# Substitutions in a minibinder against a SnoaL-like protein

The target was a SnoaL-like domain-containing protein from leotiomyceta.

Target sequence: MGYNIESTEWPAIAMSTEAKTLIETFFTLMDDPSDGVGDKLADEIFTHDGILCGGLGVAVGTTEIRKCRQNAWDLIKIRRHVVKKVYVHDKDAMDLLLIGNAEMVLANEKSISGEFTARILFSNGIDQKKRIQTYQVWSDSAPMREALQAGSE

Starting minibinder: SSELDSSLEKLIQDAVMYFLMSYMGFFGGSRSEAASALREVLKSHDRRNASRAVMEMVERMMDRLGLSPEQRRRIRRAARRMLREIQRQ

In silico complex, binder last:
Amino acid sequence: MGYNIESTEWPAIAMSTEAKTLIETFFTLMDDPSDGVGDKLADEIFTHDGILCGGLGVAVGTTEIRKCRQNAWDLIKIRRHVVKKVYVHDKDAMDLLLIGNAEMVLANEKSISGEFTARILFSNGIDQKKRIQTYQVWSDSAPMREALQAGSE
Amino acid sequence: SSELDSSLEKLIQDAVMYFLMSYMGFFGGSRSEAASALREVLKSHDRRNASRAVMEMVERMMDRLGLSPEQRRRIRRAARRMLREIQRQ
Repeated sequence: MGYNIESTEWPAIAMSTEAKTLIETFFTLMDDPSDGVGDKLADEIFTHDGILCGGLGVAVGTTEIRKCRQNAWDLIKIRRHVVKKVYVHDKDAMDLLLIGNAEMVLANEKSISGEFTARILFSNGIDQKKRIQTYQVWSDSAPMREALQAGSE
Repeated sequence: SSELDSSLEKLIQDAVMYFLMSYMGFFGGSRSEAASALREVLKSHDRRNASRAVMEMVERMMDRLGLSPEQRRRIRRAARRMLREIQRQ
């Protein structure tokens, strides 16, 4: 179990190992600068009609999700997401909110960090494999805006 | 008036920041917040040369970030594409 969920406060309703692993893998991929992340998100993590909403825009469906990370590392050297706490809406833990912290190092070596909140809606496929149907994140953009203005002092 | 010029420069700065954030994986596409911000810049009172001013701001921010020539070429291309798409109506 890697750093993304090693200290996560899980809800009282028991979540399956499959669900926890899916959450971990999603954030591991968001932190992974290697080629092929978009393919894994589209083919392994999300449903065919999945929705990945990053706050300033949205990717809908396999084709858009595959491409959504293509520029993710041009301005950013390091991304690290840690899930701090998970809340579930339903008895089956298929609809959840989480609180996390994200750390980033920009190309100019400036570091930023901040809390984020996300909604995850799971869906089970015909193959009985759990996938993300919807991921939507909310966060304060002020730290990133201030960092992009580096040298304005 | 210098107040109007200062207001337009701030709008451009904000729009370019939204563009760079969108570019970094906060998603592009037709529903992008960056596209909305750039559209407002192009409708501004002093919008003549607004596209050139946007690209100049992109260049200034890339300089501050110390990006490689390859990164600059990709970002420059993406910015020009978004401006063209917005101007097509």

All structures and binding effects described here were computed, not measured.

## R74N

R74N, in binder helix 4, was predicted to be deleterious relative to the starting design, which served as the reference. The arginine had formed a salt bridge with target D74, whereas the shorter, uncharged asparagine only grazed it. Losing that charge pair probably explained the decline.

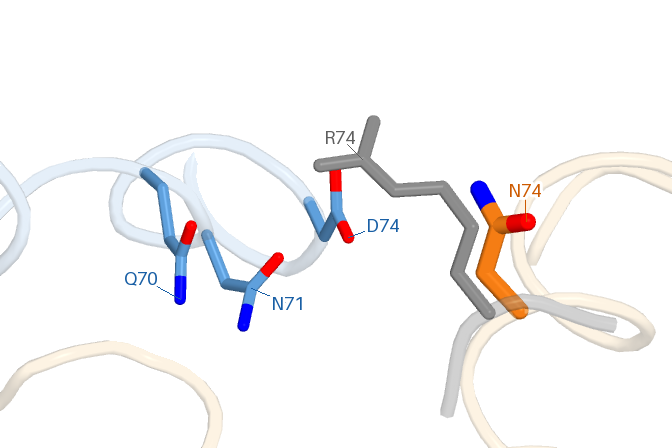
R74N near target Q70, N71 and D74, with the old side chain gray, the new one orange and target residues blue. In every panel, a dashed line is a polar contact in that particular model; the text counts only contacts that most of the models share.

## Y23N and E33N

Together, Y23N in helix 1 and E33N in helix 2 were computed to be highly unfavorable. Binder Y23 had rested against target N71 and hydrogen-bonded to target D74, while binder E33 had met target L56. The variant could not be placed reliably, leaving its contacts unknown and the blame unassigned.

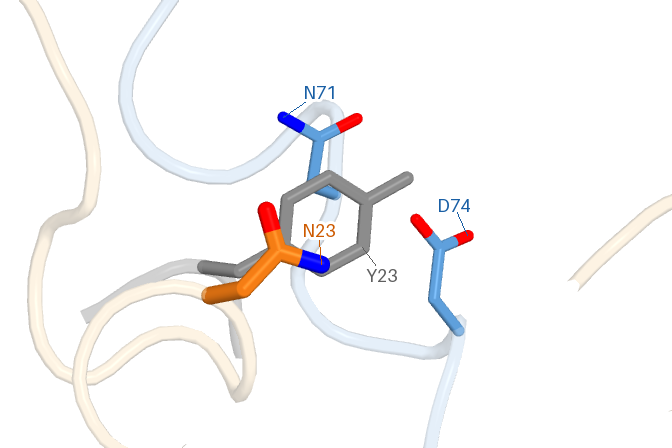
Y23N beside target N71 and D74.

## L20A and E33D

With L20A and E33D, the binder was far less likely to bind, by the model. No dependable pose emerged. Binder L20, in helix 1, had lain against target L75, so trimming it to alanine may have removed hydrophobic packing, although the shortened acid at position 33 could also have contributed.

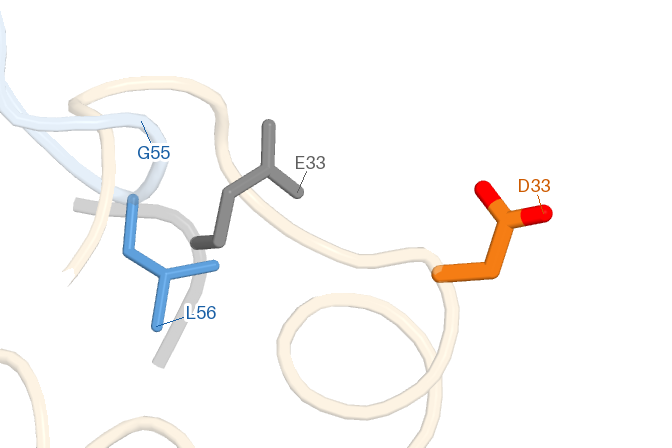
E33D near target G55 and L56, with the variant superimposed on the reference pose.

## F27P

F27P, in the loop after helix 1, was predicted to be neutral and was not kept. Phenylalanine had contacted target L52, G54, G57, V58 and C68, while proline only brushed target C68 and Q70. That extensive aromatic packing apparently contributed little.

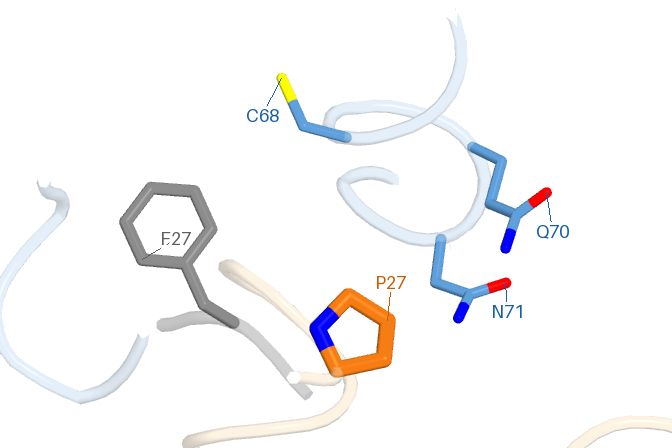
F27P near target C68, Q70 and N71, with the old binder superimposed on the new pose.

## Y18W

The helix 1 substitution Y18W left the binder about as likely to bind, by the model. The larger ring turned a glancing contact with target L56 into full packing, but this brought no evident benefit, and the reference stayed unchanged.

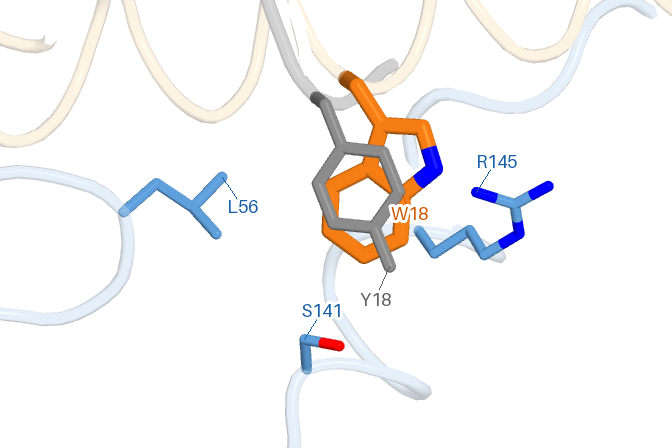
Y18W among target L56, S141 and R145.

## L20R and F26E

Combining L20R with F26E was predicted to be strongly deleterious. Binder L20 had covered target L75, and the loop residue F26 had met target G54 and L56, with a backbone hydrogen bond to target G57. Charged side chains probably suited these nonpolar surfaces poorly, but the variant's pose was too uncertain to check this.

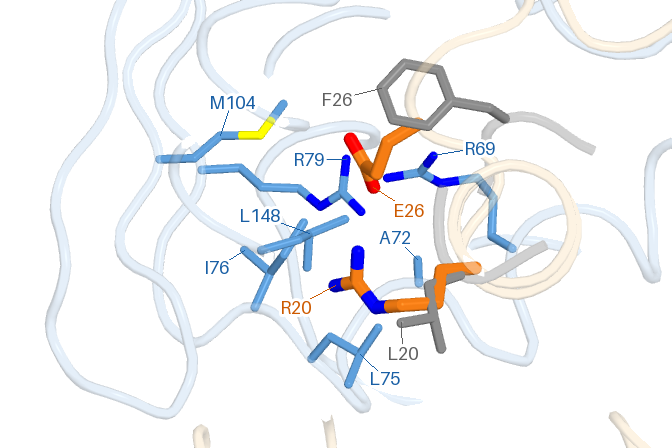
F26E and L20R superimposed on the reference pose, with target residues including R69, L75, R79 and L148.

## L65I

In helix 3, L65I was computed to be unfavorable. Leucine had touched target N108 and L148; isoleucine kept L148 but traded N108 for target L75. The binder shifted, and its M21 and E33 lost contact with target L56. Branching closer to the backbone may have made isoleucine an awkward fit despite its similar hydrophobicity.

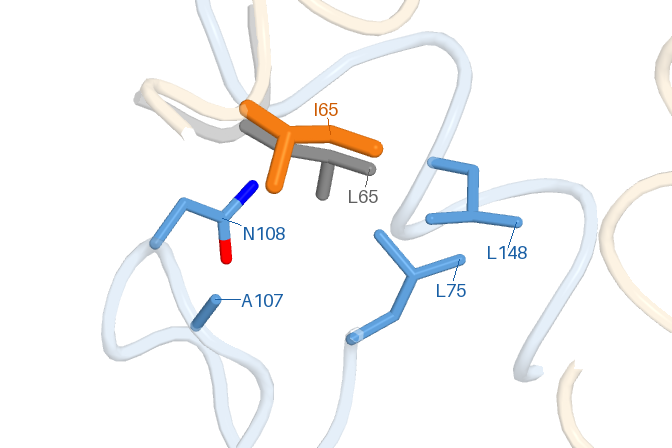
L65I among target L75, A107, N108 and L148.

## E9K

The charge reversal E9K, in helix 1, was predicted to be beneficial, and this variant became the reference. Neither side chain touched the target consistently, so direct contacts did not explain the gain. Elsewhere, binder M24 reached target L148, and the backbones of binder G25 and F27 gained hydrogen bonds to target R69 and C68, respectively.

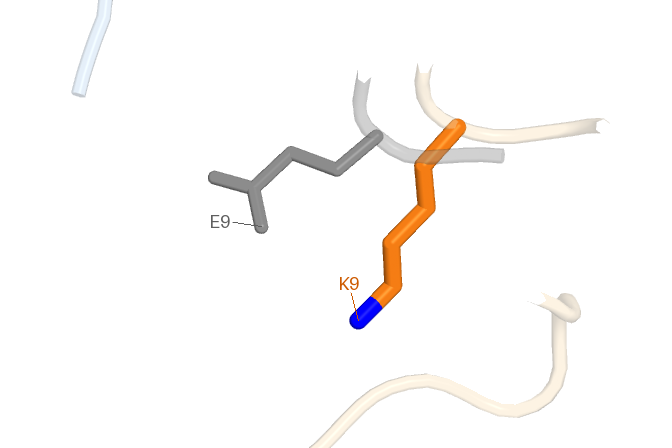
E9K, with no target residue near enough to be drawn.

## R64Y

Adding R64Y in helix 3 made the design more likely to bind, by the model, and it was carried forward. Arginine had only skimmed the target's C-terminal residues, A150 to E153. Tyrosine settled against target K110, A150 and G151 and hydrogen-bonded to the backbone of target A147, while its own backbone bonded to target N108.

A rigid ring with a polar tip plausibly fitted this surface better than a flexible charged chain. The pose also shifted, bringing binder Q13 against target S152.

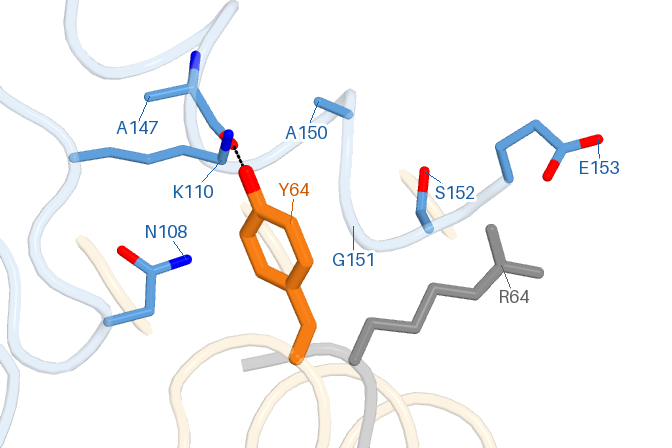
R64Y with target N108, K110, A147 and A150 to E153.

## Y23I

Against the updated reference, Y23I was computed to be unfavorable. Isoleucine lost tyrosine's hydrogen bond to target D74 and made only faint contact with target N71, A72 and L75. Hydrophobicity alone seemed insufficient at this partly polar site.

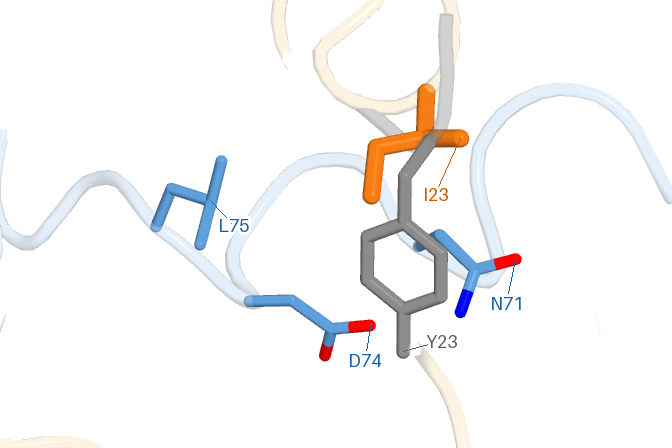
Y23I beside target N71, D74 and L75.

## Y23H and E33K

A variant carrying Y23H and E33K was predicted to be deleterious. Histidine retained a hydrogen bond to target D74 and lay against target D74 and L75. Lysine grazed target L56, where the glutamate no longer made steady contact. Preserving the hydrogen bond was not enough in this pair, perhaps because tyrosine's size also mattered.

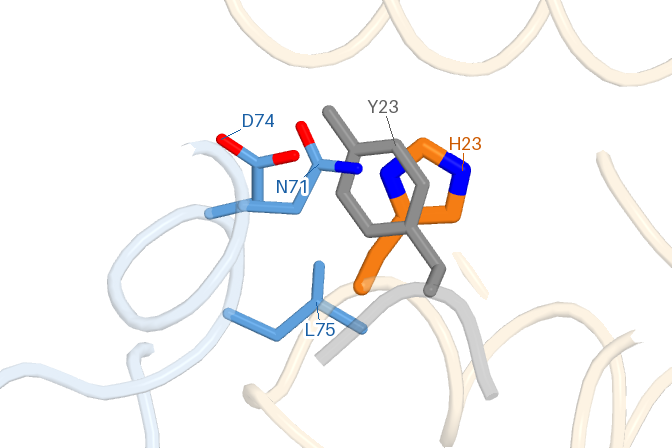
Y23H with target N71, D74 and L75.

## Y23D

By the model, Y23D made the binder much less likely to bind. In place of tyrosine's packing and hydrogen bond, it set a negative charge near target D74. Repulsion between the acids would explain why this cost more than isoleucine had.

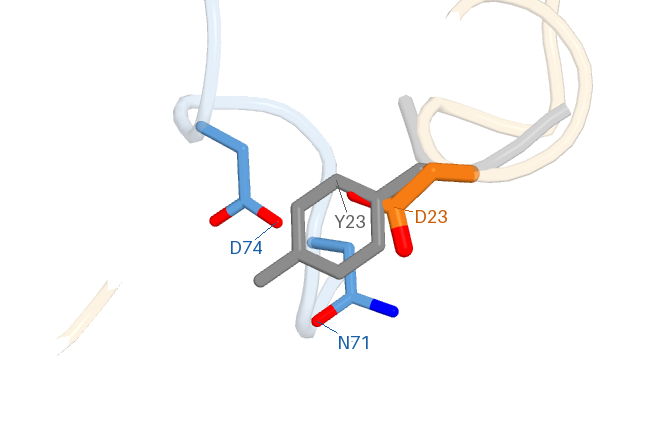
Y23D next to target N71 and D74.

## M61I and A79L

M61I in helix 3 and A79L in helix 4 were jointly computed to be favorable, and both entered the reference. Isoleucine kept methionine's contacts with target G151 and S152 but not L148, which binder L20 now reached. Binder Q13 also gained packing against target Q149.

Binder position 79 had no stable target contact before or after. Leucine might have helped the binder's own fold, but neither substitution could be credited alone.

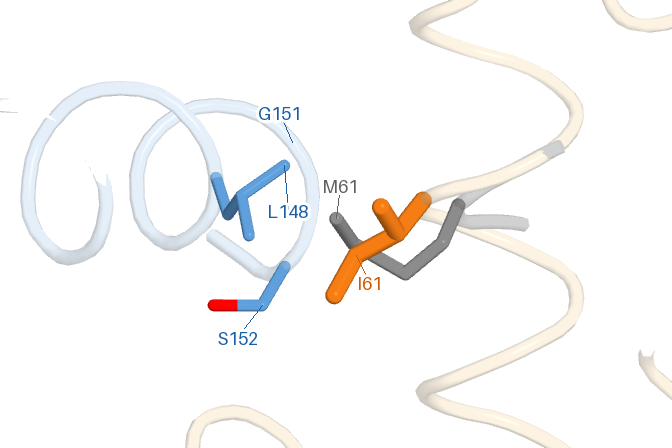
M61I near target L148, G151 and S152.

## Q13L and M17Q

The helix 1 pair Q13L and M17Q was predicted to be beneficial and was retained. Binder L13 stayed against target Q149 while giving up a hydrogen bond to target S152. Binder Q17 lost methionine's contact with Q149, kept those with target R145 and L148, and added hydrogen bonds to the side chain and backbone of R145.

An amide can both donate and accept hydrogen bonds, which plausibly suited that arginine, though its effect was not separated from that of Q13L.

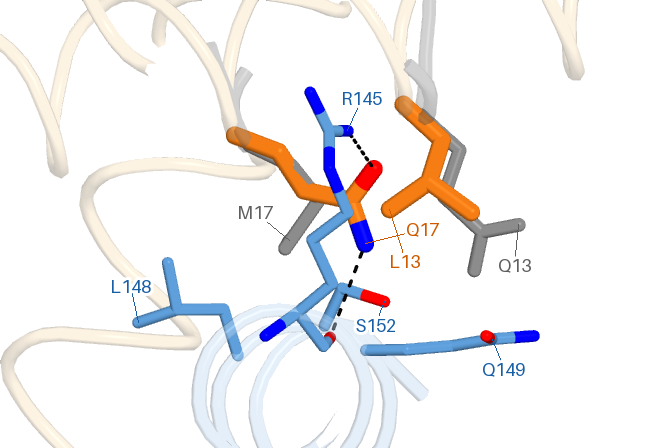
M17Q and Q13L with target R145, L148, Q149 and S152.

## Y64N and R74H

Introducing Y64N with R74H was computed to be unfavorable. Binder N64 hydrogen-bonded to target N108 and still met target G151, but lost the ring's packing against target K110 and A150. Binder H74 scarcely reached target D74, and the salt bridge disappeared. Either loss could have mattered, and the latter echoed R74N.

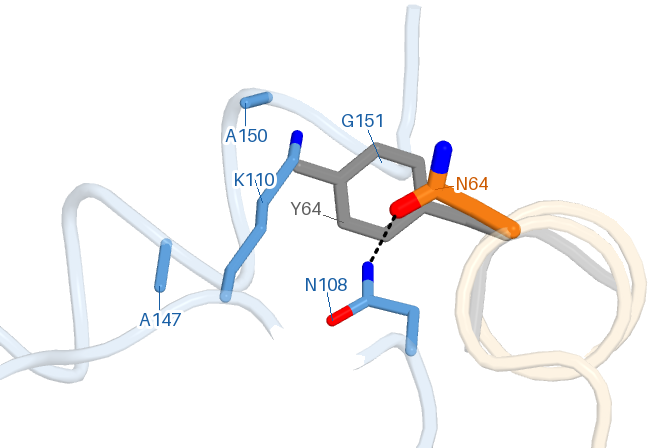
Y64N among target N108, K110, A147, A150 and G151.

## E33K

On its own, E33K was predicted to be neutral and was not adopted. Lysine leaned against target L56, whereas glutamate had lacked a stable partner. Although the reference had changed in between, this suggested that histidine was responsible for the earlier decline with Y23H and E33K.

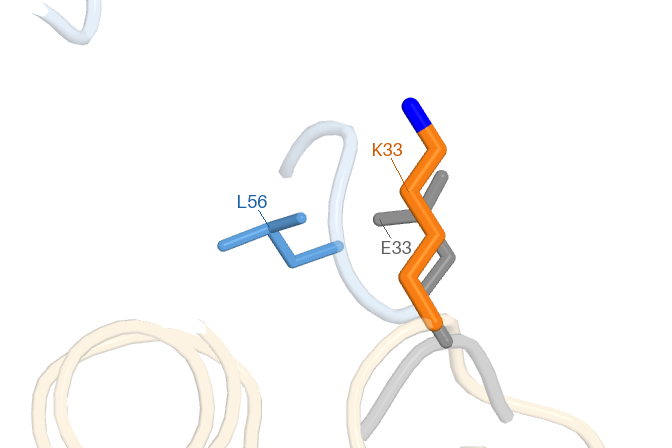
E33K beside target L56.

## F27L and L67K

The loop substitutions F27L and L67K left the design less likely to bind, by the model. Binder position 27 made only marginal contacts with either side chain. Binder L67 had rested against target L75, while lysine found no consistent partner. Since position 27 had tolerated proline, losing the L75 contact was the likelier cause, though it was not tested alone.

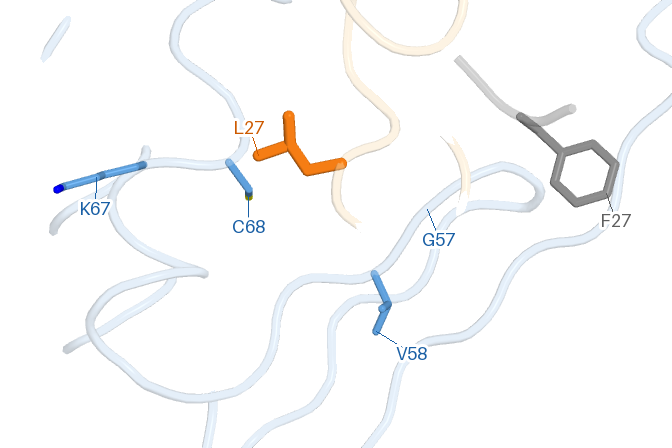
F27L near target G57, V58, K67 and C68, with the old binder superimposed on the new pose.

## The resulting design

The best design combined E9K, Q13L, M17Q, M61I, R64Y and A79L. By the model, it was far more likely to bind than the starting design, and its interface was predicted with confidence.

Final sequence: SSELDSSLKKLILDAVQYFLMSYMGFFGGSRSEAASALREVLKSHDRRNASRAVMEMVERIMDYLGLSPEQRRRIRRALRRMLREIQRQ

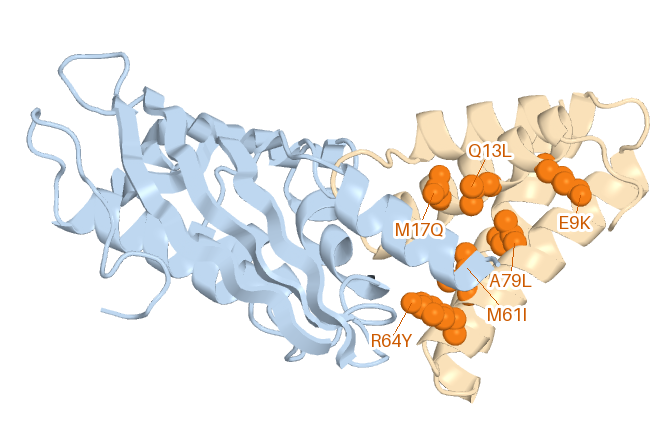
The final complex, with the target pale blue, the binder pale orange and the substituted side chains as orange spheres.

## What this target wants from a binder

The predictions favored hydrophobic side chains around target L75, supplied by binder L20, M24, L65 and L67. Next door, target D74 was best served by a hydrogen-bonding tyrosine at binder position 23 and a salt-bridging arginine at 74.

Along the target's C-terminal helix, they favored tyrosine at binder position 64. Glutamine at 17, bonding to target R145, and nonpolar side chains at 13 and 61 also fitted, though each was assessed only as part of a pair. Lysine was preferred to glutamate at 9 without any steady contact.

The predictions argued against smaller residues at binder position 23, especially an acid, against losing the salt bridge at 74, and against isoleucine at 65. Paired substitutions also cautioned against shrinking binder L20 or Y64 and placing charges at 20, 26 or 67. Extra packing against target L56, from binder position 18 or 33, offered no predicted gain.